# Nanobody substitutions against the Sphingomonas toxin CcdB

Target, CcdB: MAQFAIYRIDGHGLVVDCQSDLLSDLRSRVVAPLREAGEDSVALSRLNPCIKIDGVAYRVATQFLRSVDRRFLNEQVGSADEIEREIKAALDMLISGF

Starting nanobody, numbered sequentially like the target: QVQLQESGGGLVQAGGSLRLSCTVSGRTFSFYAMGWFRQAAGKGREFVAAMVGNDGKTYHTDSVKGRFTISKDSAKNTMYLQMNSLKPEDTAVYYCAHLRNKDNVDSVENVLNWGQGTQVTVSS

A model of the two together, with the target as the first chain:
Amino acid sequence: MAQFAIYRIDGHGLVVDCQSDLLSDLRSRVVAPLREAGEDSVALSRLNPCIKIDGVAYRVATQFLRSVDRRFLNEQVGSADEIEREIKAALDMLISGF
Amino acid sequence: QVQLQESGGGLVQAGGSLRLSCTVSGRTFSFYAMGWFRQAAGKGREFVAAMVGNDGKTYHTDSVKGRFTISKDSAKNTMYLQMNSLKPEDTAVYYCAHLRNKDNVDSVENVLNWGQGTQVTVSS
């Protein structure tokens, strides 16, 4: 489990872990789904940062942020470290409007 | 539901070479964390090599460093282990492994899926 790790969840697709590593003792993790880049629901450049995984373009669906049990974060398929700043900015936009 | 199938094992003389292949099938799969382990007769499974992360960083156990090379061909859904300068002590069943993450690559507890194994026998 690590902040900005990308996991595959059976039946639910890909998610990015948005929760601070300082809060890894909690039973839950806050995650944002990844959607394929062509989907209308993830078209906002600031709210929906882009990342490629295995040659496929995705966007972080920040507005669909959710809490999951940490046990579902079992199969890592990538890392969003390269867009950490963009994800943090998207979360700030969602929560605070900035 | 990920299925791993090894091939390329066999009998080879000391100093020889073999290339093992691991073909991945089943559901959609990421080559983010993959590895090779081996099990000699009467011993536990031990780490051989891994390839992890977006940049494909590789790790090798000391006894194979410089002799074994791990690689992949994503278009063919296949990972390889090129084994050169083989020694009798390399004799084992070799297993392809799908790893949970890029950390603890040398731990069997970090393996999500194993292949069936392929026998490599190195004669002197």

All structures and binding outcomes here were computed, and none was tested by experiment.

## Round 1: Arg27His + Lys102Phe

The nanobody's Arg27, in CDR1, formed a salt bridge with target Glu75 and lay against the like-charged target Arg8. Lys102, in CDR3, only grazed target Gln76. Predicted affinity decreased relative to the starting design, which remained the baseline. No reliable binding mode emerged. Histidine is shorter than arginine and mostly neutral, so it may have forfeited the salt bridge, though the substitutions could not be judged separately.

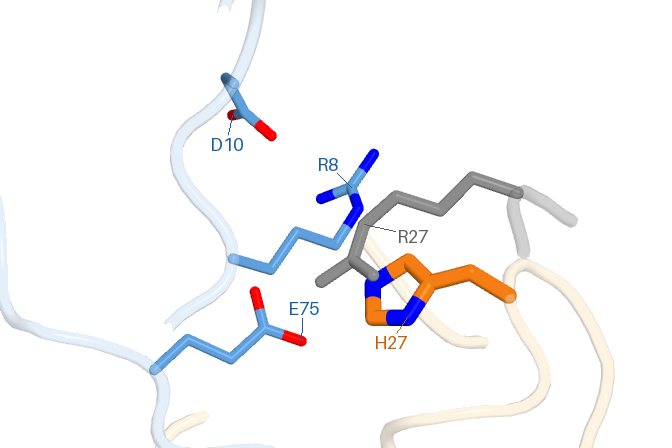
Arg27His near target Arg8, Asp10 and Glu75, with the old side chain gray, the new one orange and target residues blue. In every panel, a dashed line is a polar contact in that particular model; the description keeps to bonds found in a majority of the models.

## Round 2: Phe31Asn + Tyr32Phe

In CDR1, Phe31 brushed target Asp54, while Tyr32 hydrogen-bonded to target Gln76 and packed along Gln76, Val77 and Gly78. The pair caused a large decrease in predicted affinity, and the nanobody could not be placed with confidence. Losing either the tyrosine hydroxyl or the neighboring ring could have been responsible.

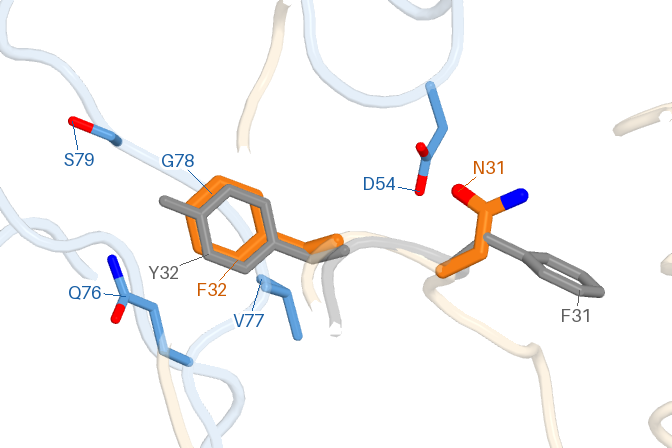
Phe31Asn + Tyr32Phe beside target Asp54, Gln76, Val77 and Gly78.

## Round 3: Arg27Asn + Ser30Asp

Arg27 paired with target Glu75, and CDR1's Ser30 hydrogen-bonded to target Asp54 and the Val77 backbone. Predicted affinity decreased sharply, leaving no dependable pose. Removing a positive charge and adding a negative one probably suited this acidic patch poorly.

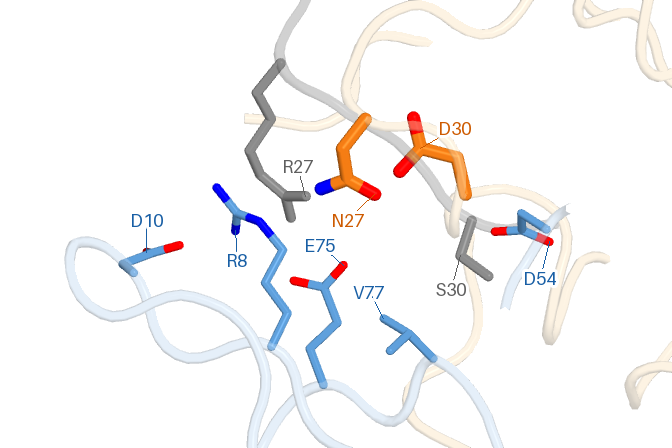
Arg27Asn + Ser30Asp overlaid on the baseline pose, near target Arg8, Asp10, Asp54, Glu75 and Val77.

## Round 4: Arg27Asp + Tyr32Gly

Arg27 supplied the salt bridge to target Glu75, and Tyr32 covered the target from Gln76 to Gly78. Predicted affinity decreased steeply, and the binding mode was unresolved. Aspartate would likely repel Glu75, while glycine has no side chain to replace the ring's packing.

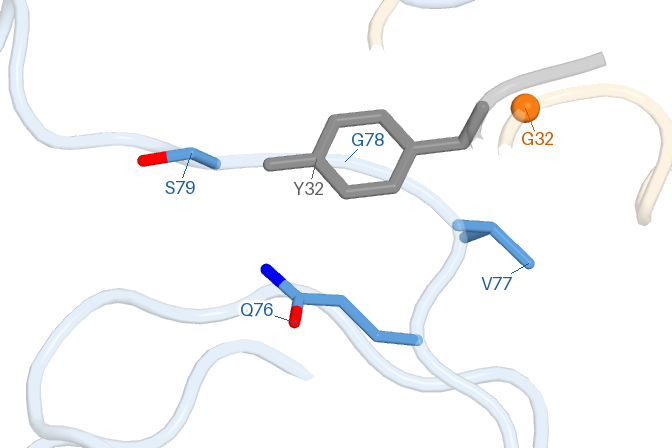
Tyr32Gly overlaid on the baseline pose, beside target Gln76, Val77 and Gly78.

## Round 5: Asn101His + Lys102Phe

These CDR3 neighbors both met target Gln76, Asn101 resting against it and Lys102 making only glancing contact. Predicted affinity increased greatly, and the variant became the baseline.

The nanobody settled into a shifted pose. His101 packed against target Met1 and Tyr7 and hydrogen-bonded to Tyr7. Phe102 lay across target Gln76, Val77 and Gly78, with its backbone hydrogen-bonded to Gln76. In CDR1, Arg27 gained a salt bridge to target Asp10, Phe29 met target Arg8, and Tyr32 bonded to target Asp54, while Ser30 lost its earlier contacts.

A flat, nonpolar ring plausibly covered the strand at Val77 and Gly78 better than lysine, and histidine offered both packing and hydrogen bonding. Phe102 had not been enough alongside His27 in round 1, so the credit belonged to the pair.

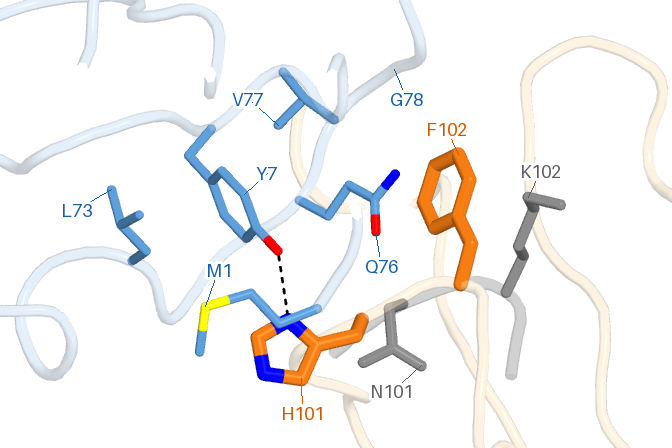
Asn101His + Lys102Phe among target Met1, Tyr7, Gln76, Val77 and Gly78.

## Round 6: Ser30Arg + Arg100Lys

Ser30 now rested against target Glu75. Arg100, in CDR3, packed on and hydrogen-bonded to target Asn74, and its backbone bonded to that of target Gln76. An increase in predicted affinity followed, and both substitutions joined the baseline.

Arg30 formed a salt bridge with target Asp54. Lys100 gave up the hydrogen bond to Asn74 but kept the packing and the backbone bond. Tyr32 moved from target Asp54 to Glu75, Phe31 met target Val77, and Phe29 left target Arg8. The new charge pair was the likeliest source of the gain, although it was never tested alone.

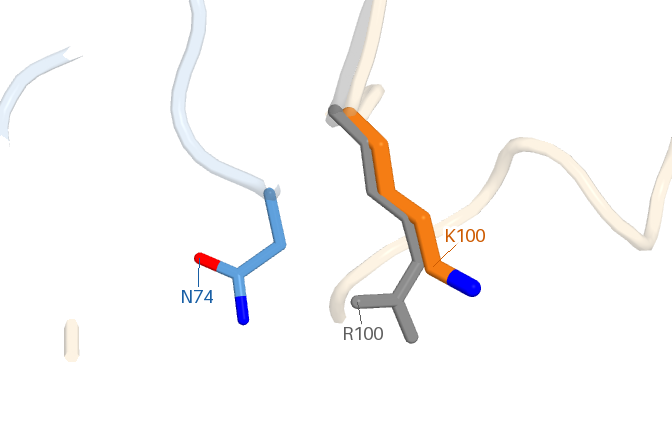
Arg100Lys beside target Asn74.

## Round 7: Lys100Ser + Phe102Tyr

Lys100 lay against target Asn74, and Phe102 spanned target Gln76 to Gly78. Predicted affinity decreased markedly, with no trustworthy pose. Serine was probably too short to replace lysine's packing, and tyrosine brought a polar hydroxyl to a nonpolar contact.

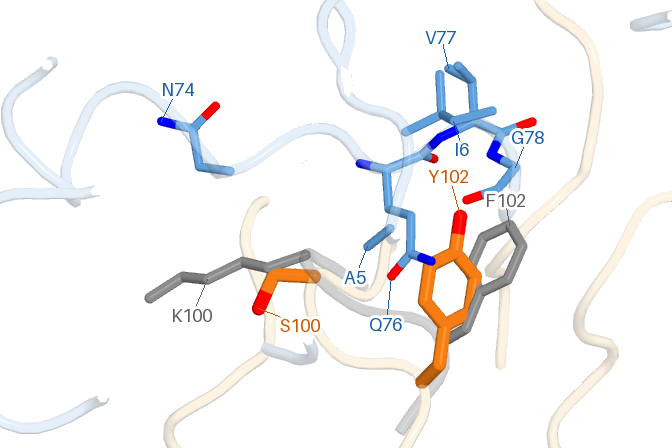
Lys100Ser + Phe102Tyr overlaid on the baseline pose, near target Asn74, Gln76, Val77 and Gly78.

## Round 8: Arg30Gln + Leu112Asn

Arg30 paired with target Asp54, and Leu112, late in CDR3, packed against target Asn74. This combination decreased predicted affinity. Gln30 scarcely reached Asp54, while Asn112 hydrogen-bonded to the Asn74 backbone. Tyr32 swung from target Glu75 back to Asp54, and Phe31 left target Val77. The new hydrogen bonds apparently did not repay the lost salt bridge and packing.

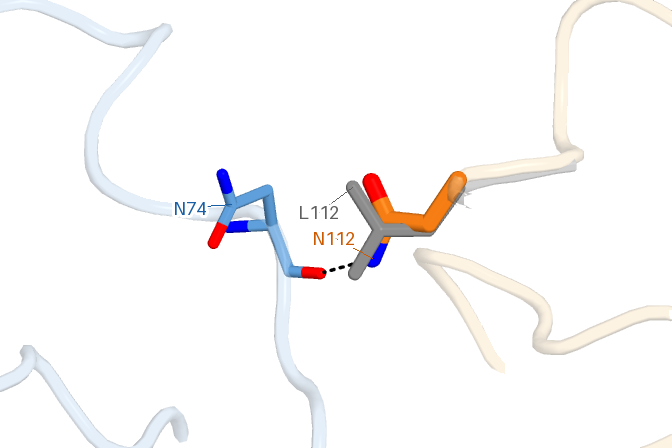
Leu112Asn beside target Asn74.

## Round 9: Phe31Val + Phe102Tyr

Both phenylalanines leaned on target Val77, with Phe102 also covering Gln76 and Gly78. The result was a decrease in predicted affinity. Val31 made no lasting contact, and Tyr32 traded target Glu75 for Asp54, though Phe29 reached target Arg8 and Val77. Tyr102 added hydrogen bonds to the backbone of Val77 and Gly78 but stopped packing on Val77. Nonpolar contact there may have been worth more than the added polar bonds.

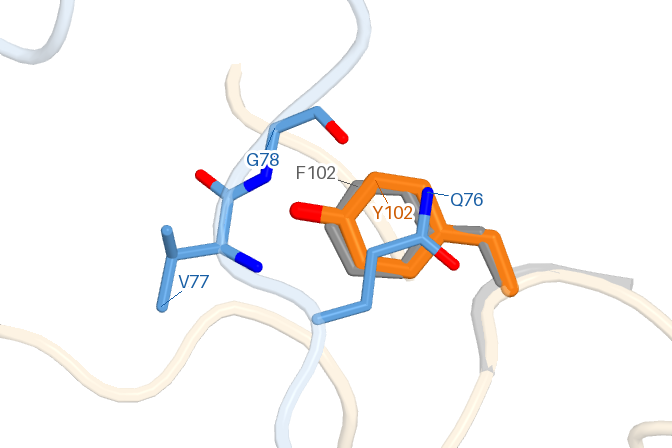
Phe102Tyr beside target Gln76, Val77 and Gly78.

## Round 10: Phe31His + Phe102Leu

Phe31 and Phe102 shared target Val77 as a packing partner. Predicted affinity decreased by a wide margin, and no convincing pose was found. Histidine is more polar than phenylalanine and leucine lacks its flat face, so both may have covered the strand less well.

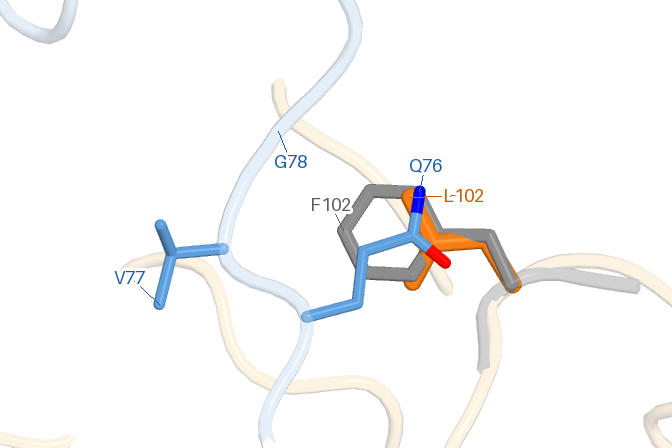
Phe102Leu overlaid on the baseline pose, beside target Gln76, Val77 and Gly78.

## Round 11: Lys100Asn + His101Val

Lys100 touched target Asn74, while His101 sat against target Met1 and Tyr7. A large decrease in predicted affinity came with an uncertain placement. Valine cannot reproduce histidine's hydrogen bond to Tyr7, and asparagine may have been too short to stand in for lysine.

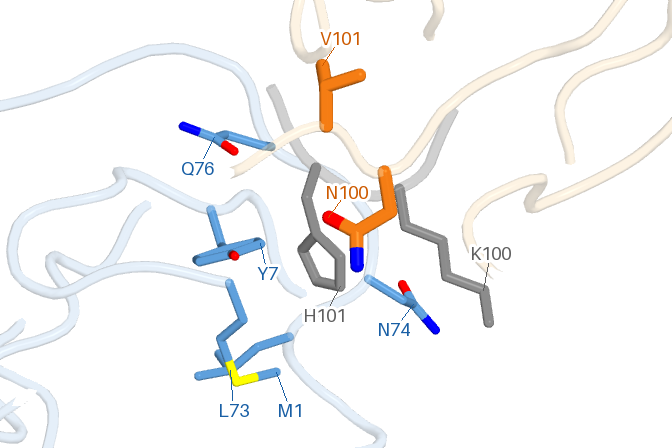
Lys100Asn + His101Val overlaid on the baseline pose, near target Met1, Tyr7, Asn74 and Gln76.

## Round 12: Phe31Tyr + Asp103His

Phe31 packed against target Val77. Asp103, in CDR3, lay against target Met1 and hydrogen-bonded to its backbone. Predicted affinity decreased substantially. His103 kept both interactions with Met1, but Tyr31 found no stable partner and Tyr32 lost its packing on target Glu75. Arg30 packed more closely against target Asp54. These modest changes did not fully explain so large a drop.

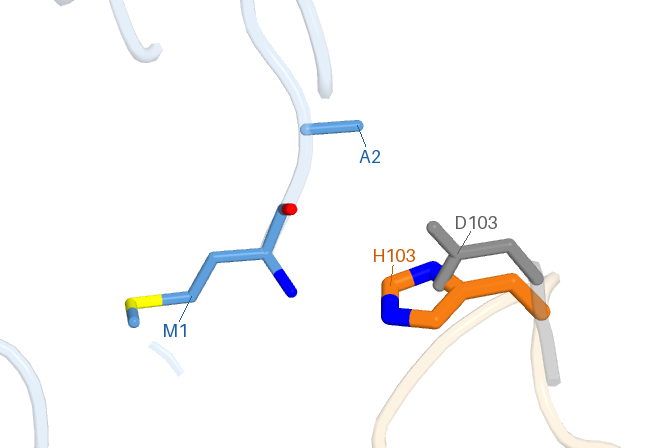
Asp103His beside target Met1 and Ala2.

## Round 13: Asp103Lys + Leu112Ile

Asp103 held target Met1, and Leu112 rested on target Asn74. Together the substitutions strongly decreased predicted affinity. Lys103 only skimmed Met1 and Ala2, and Ile112 packed on target Glu75 instead of Asn74. Arg27 lost its salt bridge to target Asp10, and Tyr32 let go of Glu75. If the chain's positively charged amino terminus at Met1 attracted aspartate, lysine would have turned that into repulsion.

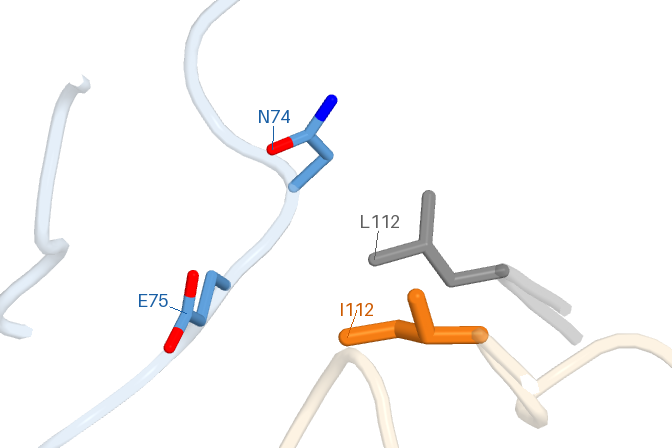
Leu112Ile beside target Asn74 and Glu75.

## Round 14: Lys100Ser + Leu112Ser

Lys100 and Leu112 both packed against target Asn74. Predicted affinity decreased sharply. The pose shifted, and neither serine kept a consistent contact. Arg27 also lost its packing on target Arg8, Phe31 left target Val77, and Tyr32 lost its bond to target Glu75. The larger side chains had probably helped seat the nanobody on the Asn74 loop.

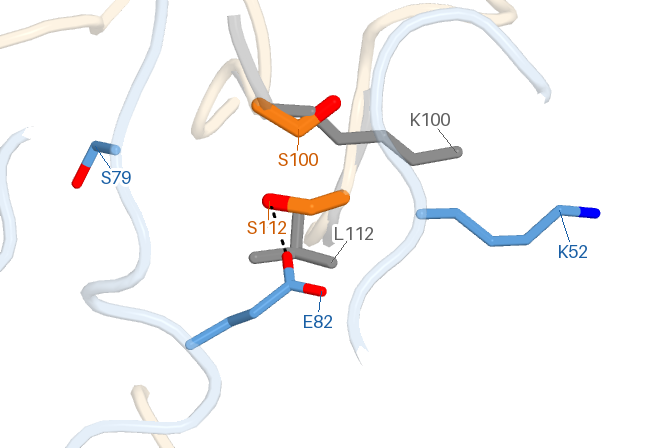
Lys100Ser + Leu112Ser with the baseline nanobody overlaid on the variant's pose, and target Lys52, Ser79 and Glu82 drawn.

## Round 15: Lys100Gln + Phe102Pro

Lys100 and Phe102 each made a backbone hydrogen bond to target Gln76, besides their side-chain packing. Predicted affinity showed a large decrease, and no pose could be trusted. Proline lacks both an aromatic ring and a backbone NH, and may have distorted this pairing. Glutamine also removed the charge at position 100.

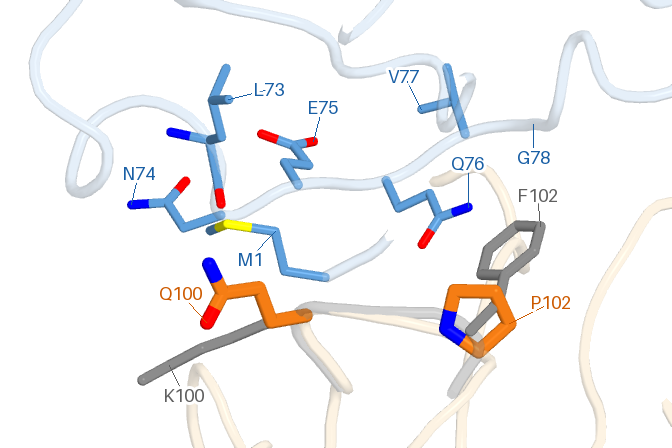
Lys100Gln + Phe102Pro overlaid on the baseline pose, along target Asn74 to Gly78.

## Round 16: Lys100Pro + Phe102Trp

Lys100 paired backbone to backbone with target Gln76, next to Phe102's contact with Val77 and Gly78. Predicted affinity decreased heavily, and the complex had no well-defined arrangement. Proline could have disrupted the backbone pairing, though tryptophan's bulk might also have contributed.

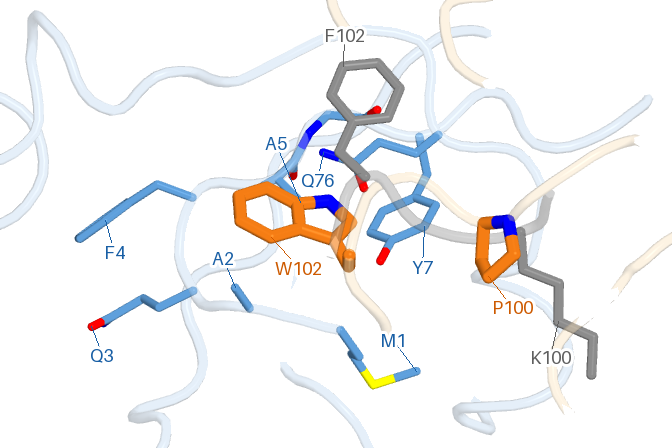
Lys100Pro + Phe102Trp overlaid on the baseline pose, near target Met1 to Tyr7 and Gln76.

## Round 17: His101Asn + Phe102Lys

His101 engaged target Met1 and Tyr7, and Phe102 covered target Gln76 to Gly78. Restoring the starting residues greatly decreased predicted affinity. The pose shifted, Asn101 returned to Gln76, and Lys102 had no persistent contact. Tyr32 moved back onto Gln76 and Gly78, while Arg27 lost target Asp10 and Phe31 lost Val77. This reversal of round 5 suggested that the two rings together set the pose.

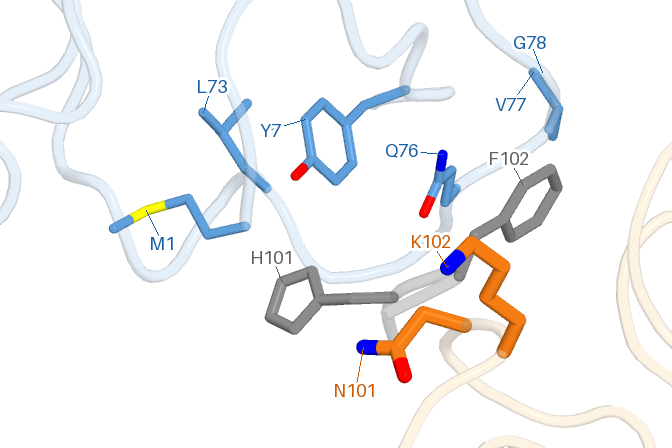
His101Asn + Phe102Lys among target Met1, Tyr7, Gln76, Val77 and Gly78.

## Round 18: Phe102Trp + Asp103Lys

Phe102 lay over target Gln76 to Gly78, and Asp103 bonded to the backbone of target Met1. Predicted affinity decreased. Trp102 preserved the packing and added a hydrogen bond to the Gln76 backbone, and Arg30 gained packing on target Asp54. Lys103 lost Met1 and rested on target Ala2. Since tryptophan fitted here, the lost Met1 bond was the more plausible cost.

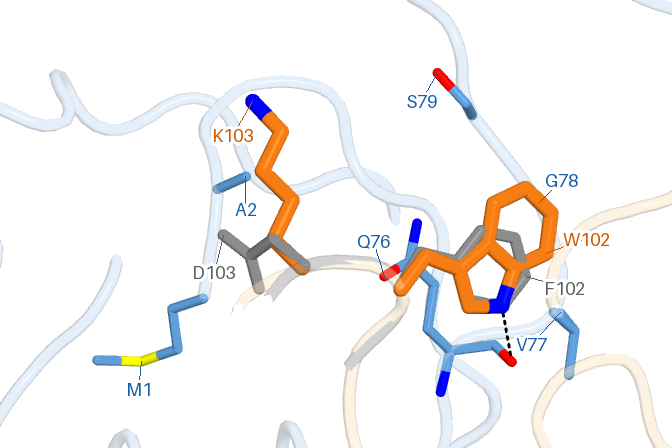
Phe102Trp + Asp103Lys near target Met1, Ala2, Gln76, Val77 and Gly78.

## Ser30Arg + Arg100Lys + Asn101His + Lys102Phe

The best design was the baseline from round 6. Its predicted affinity had increased greatly over the start, although its modelled interface was only moderately certain.

Final nanobody: QVQLQESGGGLVQAGGSLRLSCTVSGRTFRFYAMGWFRQAAGKGREFVAAMVGNDGKTYHTDSVKGRFTISKDSAKNTMYLQMNSLKPEDTAVYYCAHLKHFDNVDSVENVLNWGQGTQVTVSS

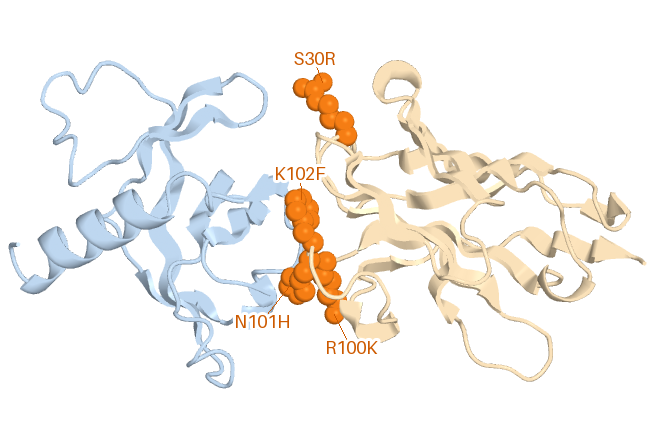
The whole complex, with the target pale blue, the nanobody pale orange and the side chains that differ from the start as orange spheres.

## What the predictions favored on CcdB

Every round changed two residues, so preferences at single positions were inferred. The predictions favored a CDR3 whose backbone bonded to target Gln76 at positions 100 and 102. They favored lysine or arginine at 100 against target Asn74, histidine at 101 against target Met1 and Tyr7, and phenylalanine at 102 over target Val77 and Gly78. Tyrosine and tryptophan could occupy 102 but appeared in no improved design. Asp103 at target Met1 and Leu112 at target Asn74 completed this surface, along with the unvaried His98 at target Glu75.

In CDR1, the predictions favored arginines at 27 and 30 for target Asp10 and Asp54, Phe31 against target Val77, and Tyr32 for packing and hydrogen bonding at target Glu75.

They disfavored designs with acidic residues at 27 or 30, without the rings at 31, 32, 101 or 102, with short or uncharged residues at 100, with proline at 100 or 102, or with lysine at 103. Added hydrogen bonds did not raise predicted affinity when packing or a salt bridge was lost in exchange.